# A minibinder for diguanylate cyclase, edit by edit

A tryptophan on a loop of the target, a diguanylate cyclase from Gammaproteobacteria, marks this binding site. Beside it lies a largely hydrophobic surface formed by strands, loops and a helix.

Target sequence: MANKESHPLSLAVIDLDHFKQVNDNYGHPAGDLVLQRVVALCQRHIAQVGTLCRWGGEEFVVLLPHMTQQEAYQRMESIRAEIAMHASQPQVTVSIGVVQYQQNESLLHLFNRADQAMYTAKSEGRNKVVGL

Starting binder, 83 residues: SLSFEEKAELMWQKAKKRGFKVDREKFANAMKLRYAFIQHIAPDFPEEEKLFRALLEVLKLFFGESEEVERAAREIAKEVMNA

Co-folded model of the target and the binder:
Amino acid sequence: MANKESHPLSLAVIDLDHFKQVNDNYGHPAGDLVLQRVVALCQRHIAQVGTLCRWGGEEFVVLLPHMTQQEAYQRMESIRAEIAMHASQPQVTVSIGVVQYQQNESLLHLFNRADQAMYTAKSEGRNKVVGL
Amino acid sequence: SLSFEEKAELMWQKAKKRGFKVDREKFANAMKLRYAFIQHIAPDFPEEEKLFRALLEVLKLFFGESEEVERAAREIAKEVMNA
Repeated sequence: MANKESHPLSLAVIDLDHFKQVNDNYGHPAGDLVLQRVVALCQRHIAQVGTLCRWGGEEFVVLLPHMTQQEAYQRMESIRAEIAMHASQPQVTVSIGVVQYQQNESLLHLFNRADQAMYTAKSEGRNKVVGL
Repeated sequence: SLSFEEKAELMWQKAKKRGFKVDREKFANAMKLRYAFIQHIAPDFPEEEKLFRALLEVLKLFFGESEEVERAAREIAKEVMNA
């Protein structure tokens, strides 16, 4: 009997590493340019497969329909790597948490799990993707 | 035949008219996330119901839960579907 419960859905939380230091060292106009470049880069990876939302000053949320944990992880790792390697001056990195939707889970709970994974990425050295 | 973005803009205007004043960009981002989530978990819901549920969660986020918030979300979703 075929299982028809749901397709995979994943969510990621992206936060810029040391963004306060960027603003402190280079000024807010430079920080704004960094944010614009990170958004543009994320949009290139996400635009046709998901939804990118800015959630705070330096925090972004990505909803990825039809992606498993592993597929979403690989997409987020590509974003992380490109930011780390080719970010404009000043250079930045991101820490990312990525999780897969569990049946009957609220959006709030899904977000909180991704946020916790992102926090783990920061505590484990930043500039990394953590899947839970 | 309005796009989701056009519907969200109209919802923002109608919410503002009812006294629910939220920054336009924050409202749009919250609606986009909530609606995309509902589209995935409940694809078979009527469009009006999806809009209602998304808008309800957005208004609760900014103004808390109340009968006024629920009534506004329901009325606005219905009005937007008839636009």

None of these binders has been made or assayed, and all structures and outcomes are predictions.

The binder initially engages through its second helix. Its Leu33 meets target Trp55, Val61 and Leu107, its Phe37 lies against target Leu9, Tyr101 and Leu107, and its Lys32 hydrogen-bonds to the backbone of target Leu52. Each step edits the template, meaning the best design so far, and is compared with it.

## Along the second helix

Step 1 makes the edits N29I/A36L, and the design ranks far worse. In the template, binder Asn29 grazes target Cys53 and Arg54, while binder Ala36 rests on target Thr51. The variant cannot be placed reliably. Leucine may be too large for the space at Thr51, but the two edits are not separated.

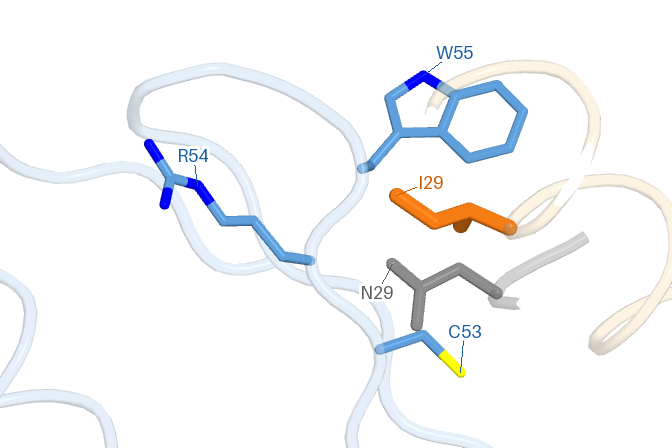
N29I beside target Cys53, Arg54 and Trp55, with the old side chain gray, the new one orange and target residues blue. Only one of the repeated predictions is pictured each time, with dashes for its possible hydrogen bonds; the text follows the consensus of the predictions, so the two can differ.

With H40V/L61R in step 2, the modelled interface improves. Binder His40 touches target His7 and Leu9 and hydrogen-bonds to the His7 backbone. Valine gives up His7 and sits against target Leu9 and Pro65, nonpolar neighbours that plausibly suit it. On the binder's third helix, Arg61 reaches target Trp55, where Leu61 has no lasting contact. This step alone cannot divide the credit, and both edits enter the template.

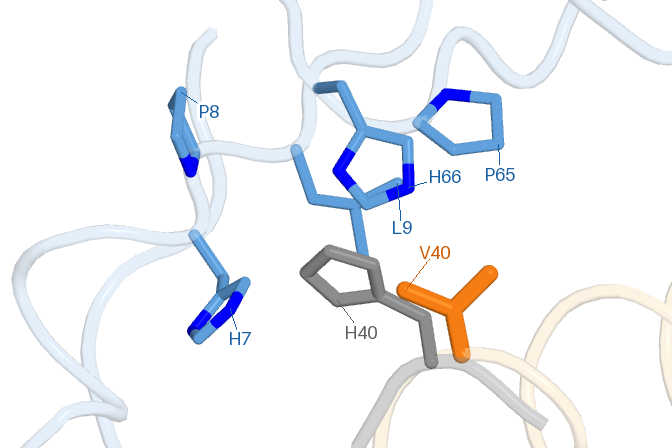
H40V among target His7, Leu9, Pro65 and His66.

Step 3 introduces N29E, and predicted affinity rises. In the current template, binder Asn29 leans on target Arg54 and hydrogen-bonds to its backbone. Glutamate keeps the hydrogen bond without the packing. Its negative charge may complement the arginine, although no salt bridge is seen. Glu29 is carried forward.

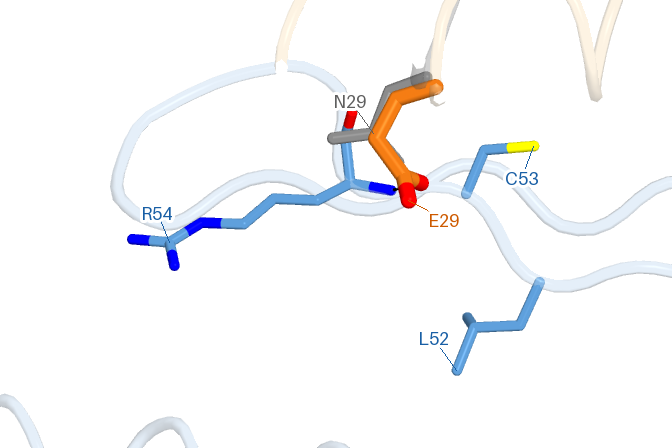
N29E next to target Leu52, Cys53 and Arg54.

Step 4, F37Y/I41L, is predicted to destabilize the complex greatly. Binder Phe37 sits among target Leu9, Leu63, Tyr101 and Leu107. Tyrosine keeps the leucines and hydrogen-bonds to the backbone of target Glu105 and Leu107, but loses Tyr101. Binder Leu41 touches target Tyr101, as isoleucine does, and adds Leu9. Burying a hydroxyl may cost more than its bonds repay, though either edit could be responsible. Neither is kept.

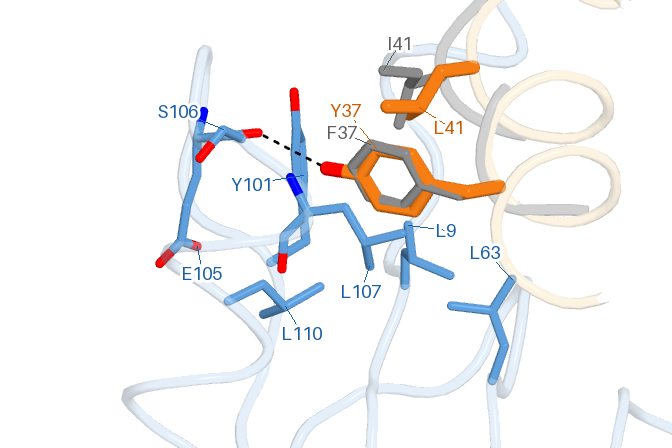
F37Y/I41L with target Leu9, Leu63, Tyr101, Glu105 and Leu107.

After R34N in step 5, the modelled interaction gets stronger. Binder Arg34 lies against target Trp55 and Leu107. The shorter asparagine touches only Leu107, and binder Ala30, a helical turn away, now meets Trp55. Removing the long, charged side chain may let the helix settle against the tryptophan. Asn34 joins the template.

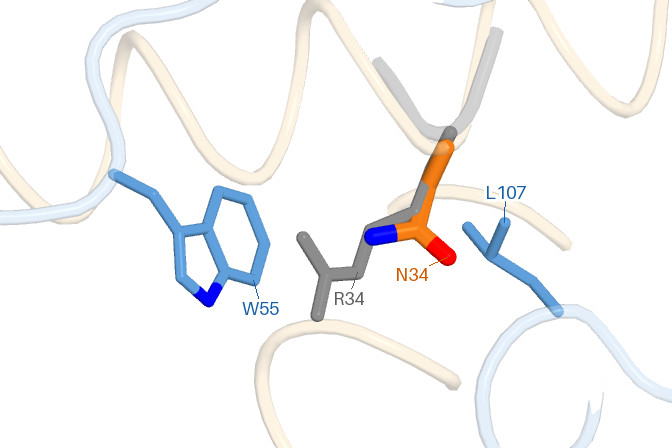
R34N near target Trp55 and Leu107.

## The binder's loop and the surface around target Trp55

Step 6 tries P46S, and the ranking is essentially unchanged. Position 46 lies in a binder loop, where neither proline nor serine holds a contact with the target. The template keeps proline.

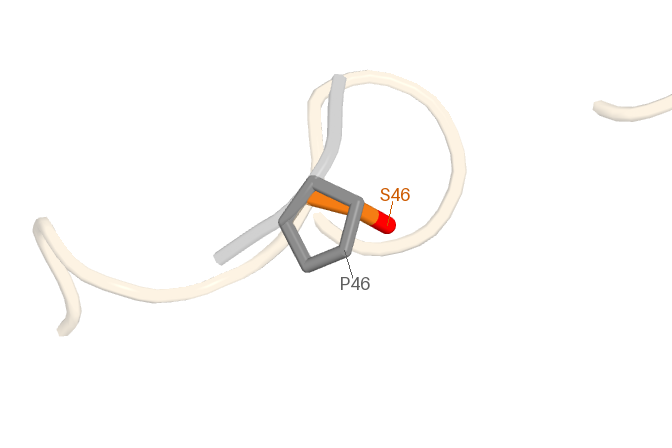
P46S, with no target residue near enough to be drawn.

L33M, in step 7, makes the modelled interface deteriorate. Binder Leu33 now fits against target Cys53, Trp55, Val61 and Leu107. Methionine keeps Cys53 and Val61 and reaches Leu63, but leaves Trp55 and Leu107, and binder Ala30 also parts from Trp55. Branched leucine seems to fill this space better than a flexible, unbranched chain, and it stays.

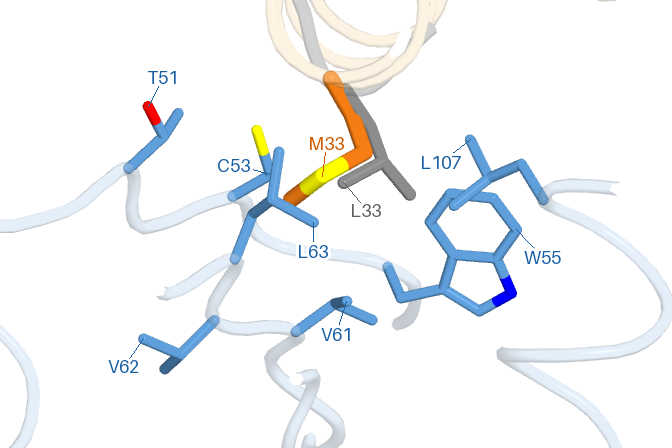
L33M among target Cys53, Trp55, Val61, Leu63 and Leu107.

Step 8 combines D44F/R61T, and predicted affinity falls steeply. Asp44, in the binder's loop, has no persistent target partner, whereas binder Arg61 rests on target Trp55. Threonine may be too short to reach the ring, or phenylalanine may disturb the loop. With no dependable bound arrangement for the variant, the cause stays open, and both edits are dropped.

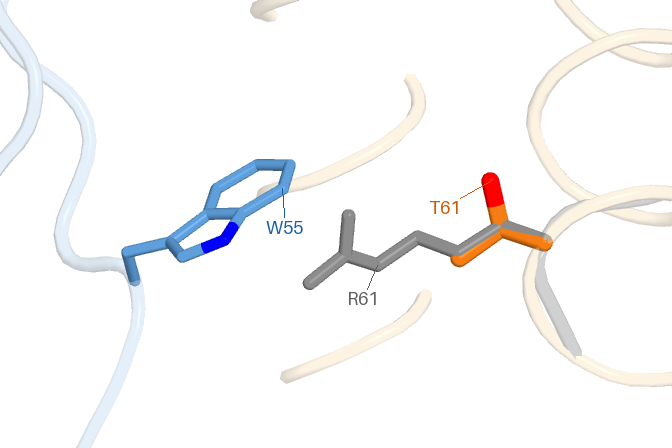
R61T by target Trp55, with the variant laid onto the template's pose.

Step 9 makes the edit L33Y and ranks far worse. Where binder Leu33 nestles between target Cys53, Trp55, Val61 and Leu107, the tyrosine variant yields no trustworthy placement. A rigid ring with a polar tip is probably too much for this nonpolar space. Together with methionine, it suggests that shape matters here as well as hydrophobicity. Leu33 remains.

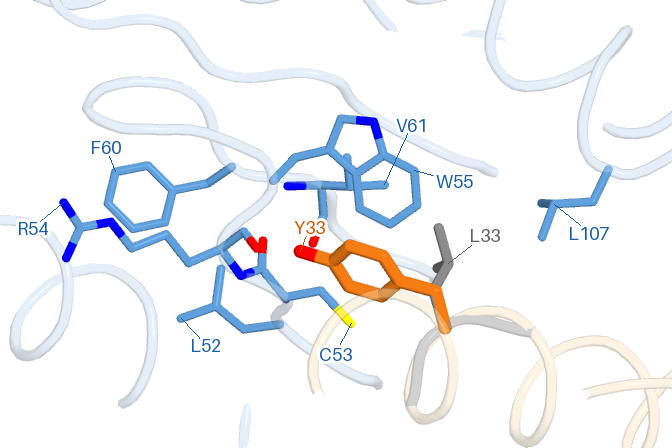
L33Y overlaid on the template's pose, near target Cys53, Trp55, Val61 and Leu107.

## The target strand from Thr51 to Arg54

With E29D in step 10, the modelled interaction gets weaker. Binder Glu29 hydrogen-bonds to the backbone of target Arg54, while aspartate only touches that residue. The contact between binder Ala30 and target Trp55 also goes. Aspartate has the same charge and is one methylene shorter, so reach appears to matter. The template retains glutamate.

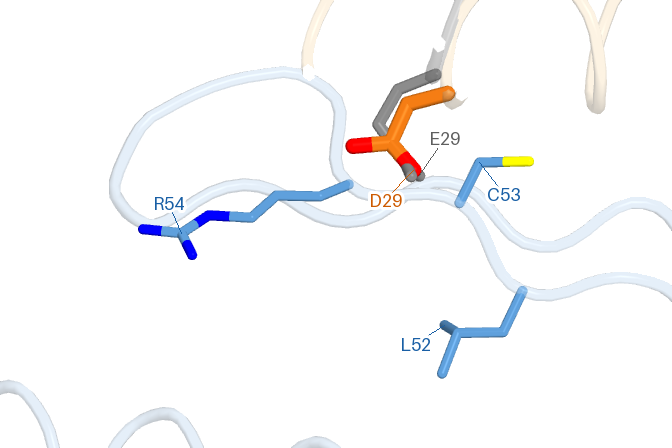
E29D alongside target Leu52, Cys53 and Arg54.

Step 11 tries E29R, which is predicted to destabilize the complex severely. The edit removes the glutamate that bonds to the backbone of target Arg54, and the binder's position becomes uncertain. Arginine's side chain cannot act as the same kind of hydrogen-bond acceptor, and its positive charge may be repelled by Arg54. The edit is discarded.

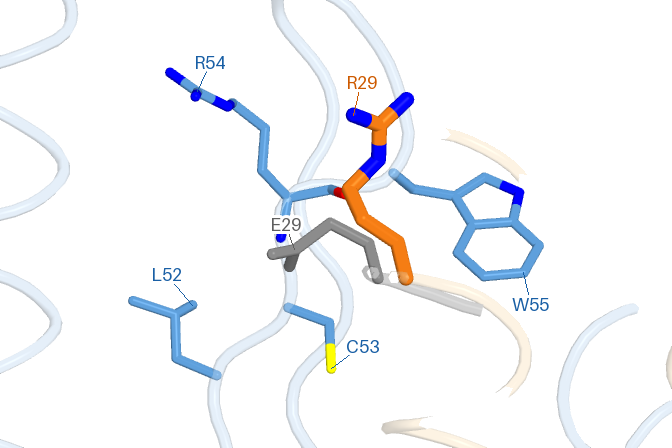
E29R facing target Cys53, Arg54 and Trp55.

In step 12, K32F/R61L, the modelled interface deteriorates sharply. Binder Lys32 lies along target Thr51 and Cys53 and hydrogen-bonds to the Leu52 backbone. Phenylalanine preserves the packing but has no side-chain donor for that bond. Binder Glu29 also loses its bond to target Arg54, and binder Ala36 leaves target Thr51. Binder Leu61 still touches target Trp55, so the contacts point toward position 32. The template is unchanged.

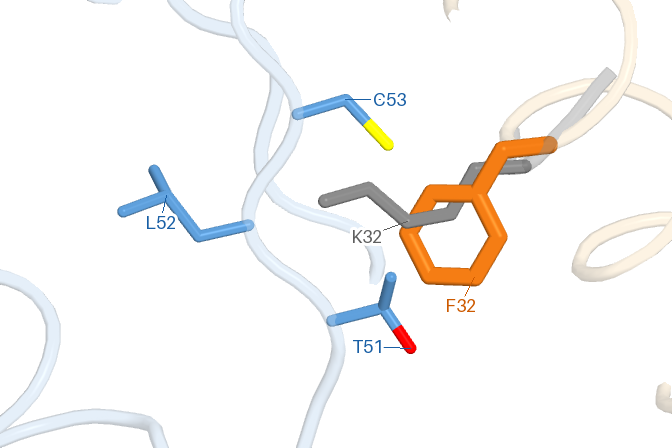
K32F against target Thr51, Leu52 and Cys53.

Step 13 pairs E29D/D44Y, and predicted affinity falls a long way. Binder Asp29 only brushes target Cys53 and Arg54, without glutamate's hydrogen bond. Binder Ala30 and Ala36 lose target Trp55 and Thr51 respectively, while binder Phe37 gains target Ser106. The loss exceeds that of E29D alone, suggesting an added cost from Tyr44. Its own contacts do not explain this, since, like Asp44, it has no stable hold on the target. Neither edit is adopted.

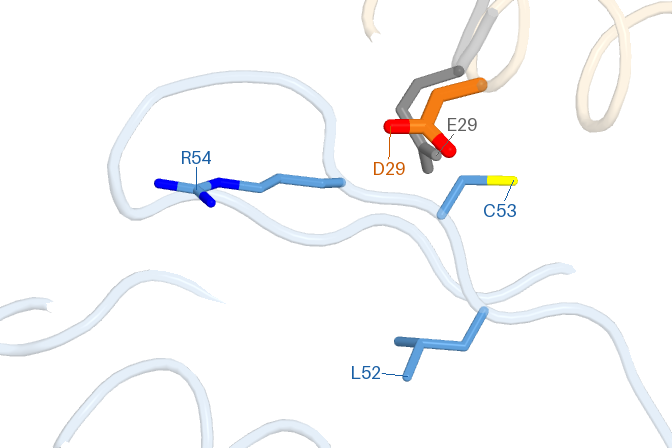
E29D shown with target Leu52, Cys53 and Arg54.

## The binder's third helix and the loop before it

Step 14 applies R61L alone, and predicted affinity holds about level. Leucine at binder position 61 lies on target Trp55 as arginine does, so a positive charge seems unnecessary there. This implicates K32F in the loss at step 12. It also hints that H40V drives the gain at step 2, although the template has changed since then. Arg61 stays.

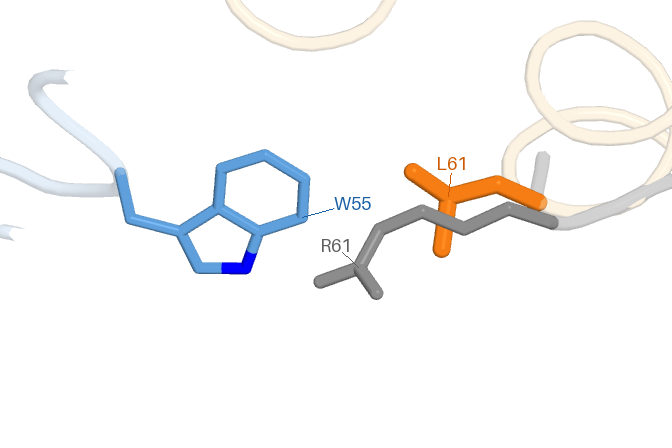
R61L beside target Trp55.

D44E, in step 15, ranks about the same as the template. Neither acid in this binder loop engages the target consistently, and a new contact between binder Phe37 and target Ser106 brings no evident benefit. The conservative swap is tolerated but not carried forward.

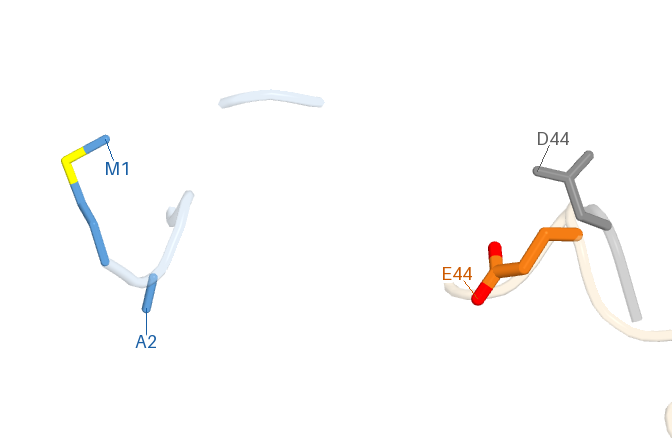
D44E with target Met1 and Ala2.

## The patch around target Leu107 and Leu9

Step 16 introduces F37T, and the modelled interaction gets much weaker. The ring of binder Phe37 spans target Leu9, Leu63, Tyr101 and Leu107, whereas threonine reaches only Leu63 and Leu107. Binder Ile38 picks up target Leu107, but binder Leu33 loses it, and binder Ala36 loses target Thr51. A small, polar side chain probably underfills the patch and lets the helix shift. Phe37 is retained.

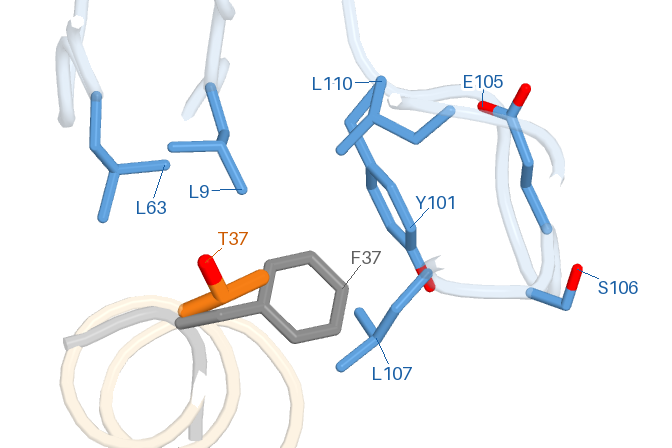
F37T among target Leu9, Leu63, Tyr101 and Leu107.

With N34E in step 17, the design ranks worse. Both side chains touch target Leu107, but with glutamate binder Ala30 loses target Trp55, while binder Phe37 gains target Ser106. Arginine and glutamate have opposite charges, yet both trail asparagine and lack the Ala30 contact. Position 34 therefore seems to suit a short, neutral residue, and Asn34 stays.

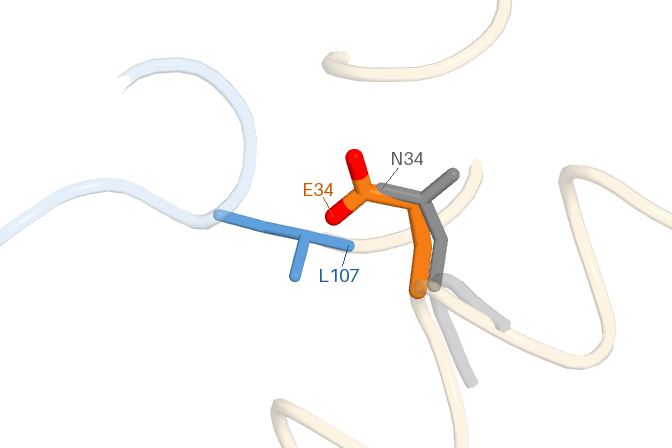
N34E next to target Leu107.

Step 18 makes the edits K21E/V40F, with no appreciable change in predicted affinity. Binder loop position 21 forms no lasting target contact as either lysine or glutamate. Binder Phe40 keeps valine's partners, target Leu9 and Pro65, and adds His7 and His66. There appears to be room for a ring, but the pair of edits gains nothing overall and is not kept.

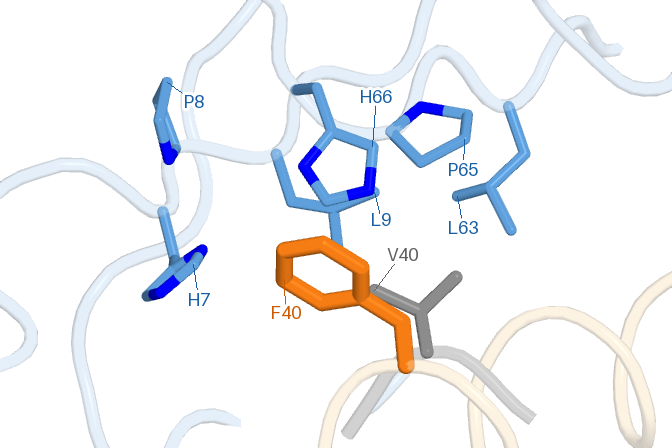
V40F among target His7, Leu9, Pro65 and His66.

## The whole interface

The best design carries N29E/R34N/H40V/L61R. It ranks far better than the starting binder, and its interface is predicted with confidence.

Final binder: SLSFEEKAELMWQKAKKRGFKVDREKFAEAMKLNYAFIQVIAPDFPEEEKLFRALLEVLKRFFGESEEVERAAREIAKEVMNA

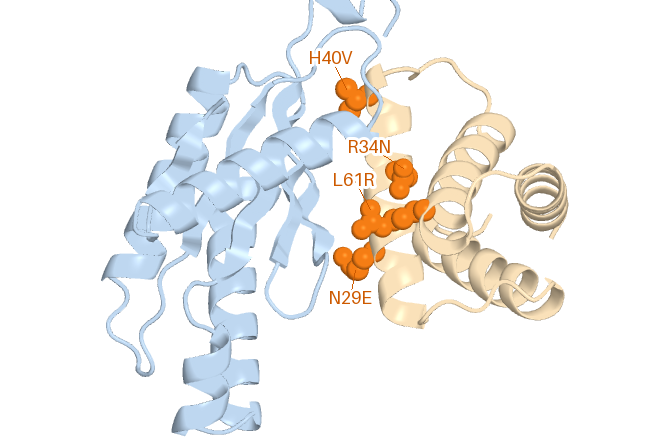
The final complex, with the target pale blue, the binder pale orange and side chains that differ from the start as orange spheres.

The predictions favor a binder helix with a closely fitted hydrophobic centre: leucine at 33 against target Cys53, Trp55, Val61 and Leu107, and phenylalanine at 37 across target Leu9, Leu63, Tyr101 and Leu107. Beside this centre, they favor long polar side chains that reach the target's backbone, with binder Lys32 bonding to Leu52 and binder Glu29 to Arg54.

Short, neutral asparagine is preferred at binder position 34, apparently letting Ala30 meet target Trp55. Binder Ala36 and Ile41 cover target Thr51 and Tyr101, though neither is edited alone. The edges look more permissive, with valine or phenylalanine at binder position 40 and arginine or leucine at 61.

The predictions disfavor methionine or tyrosine at binder position 33, a small polar residue at 37, an aromatic ring at 32, a shorter acid or a positive charge at 29, and long charged side chains at 34. Tyrosine at 37, leucine at 36 or 41, threonine at 61 and aromatics at 44 are suspect, but appear only in paired edits. Throughout, preserving the central fit and the hydrogen bonds to the target's strand appears to matter more than adding contacts.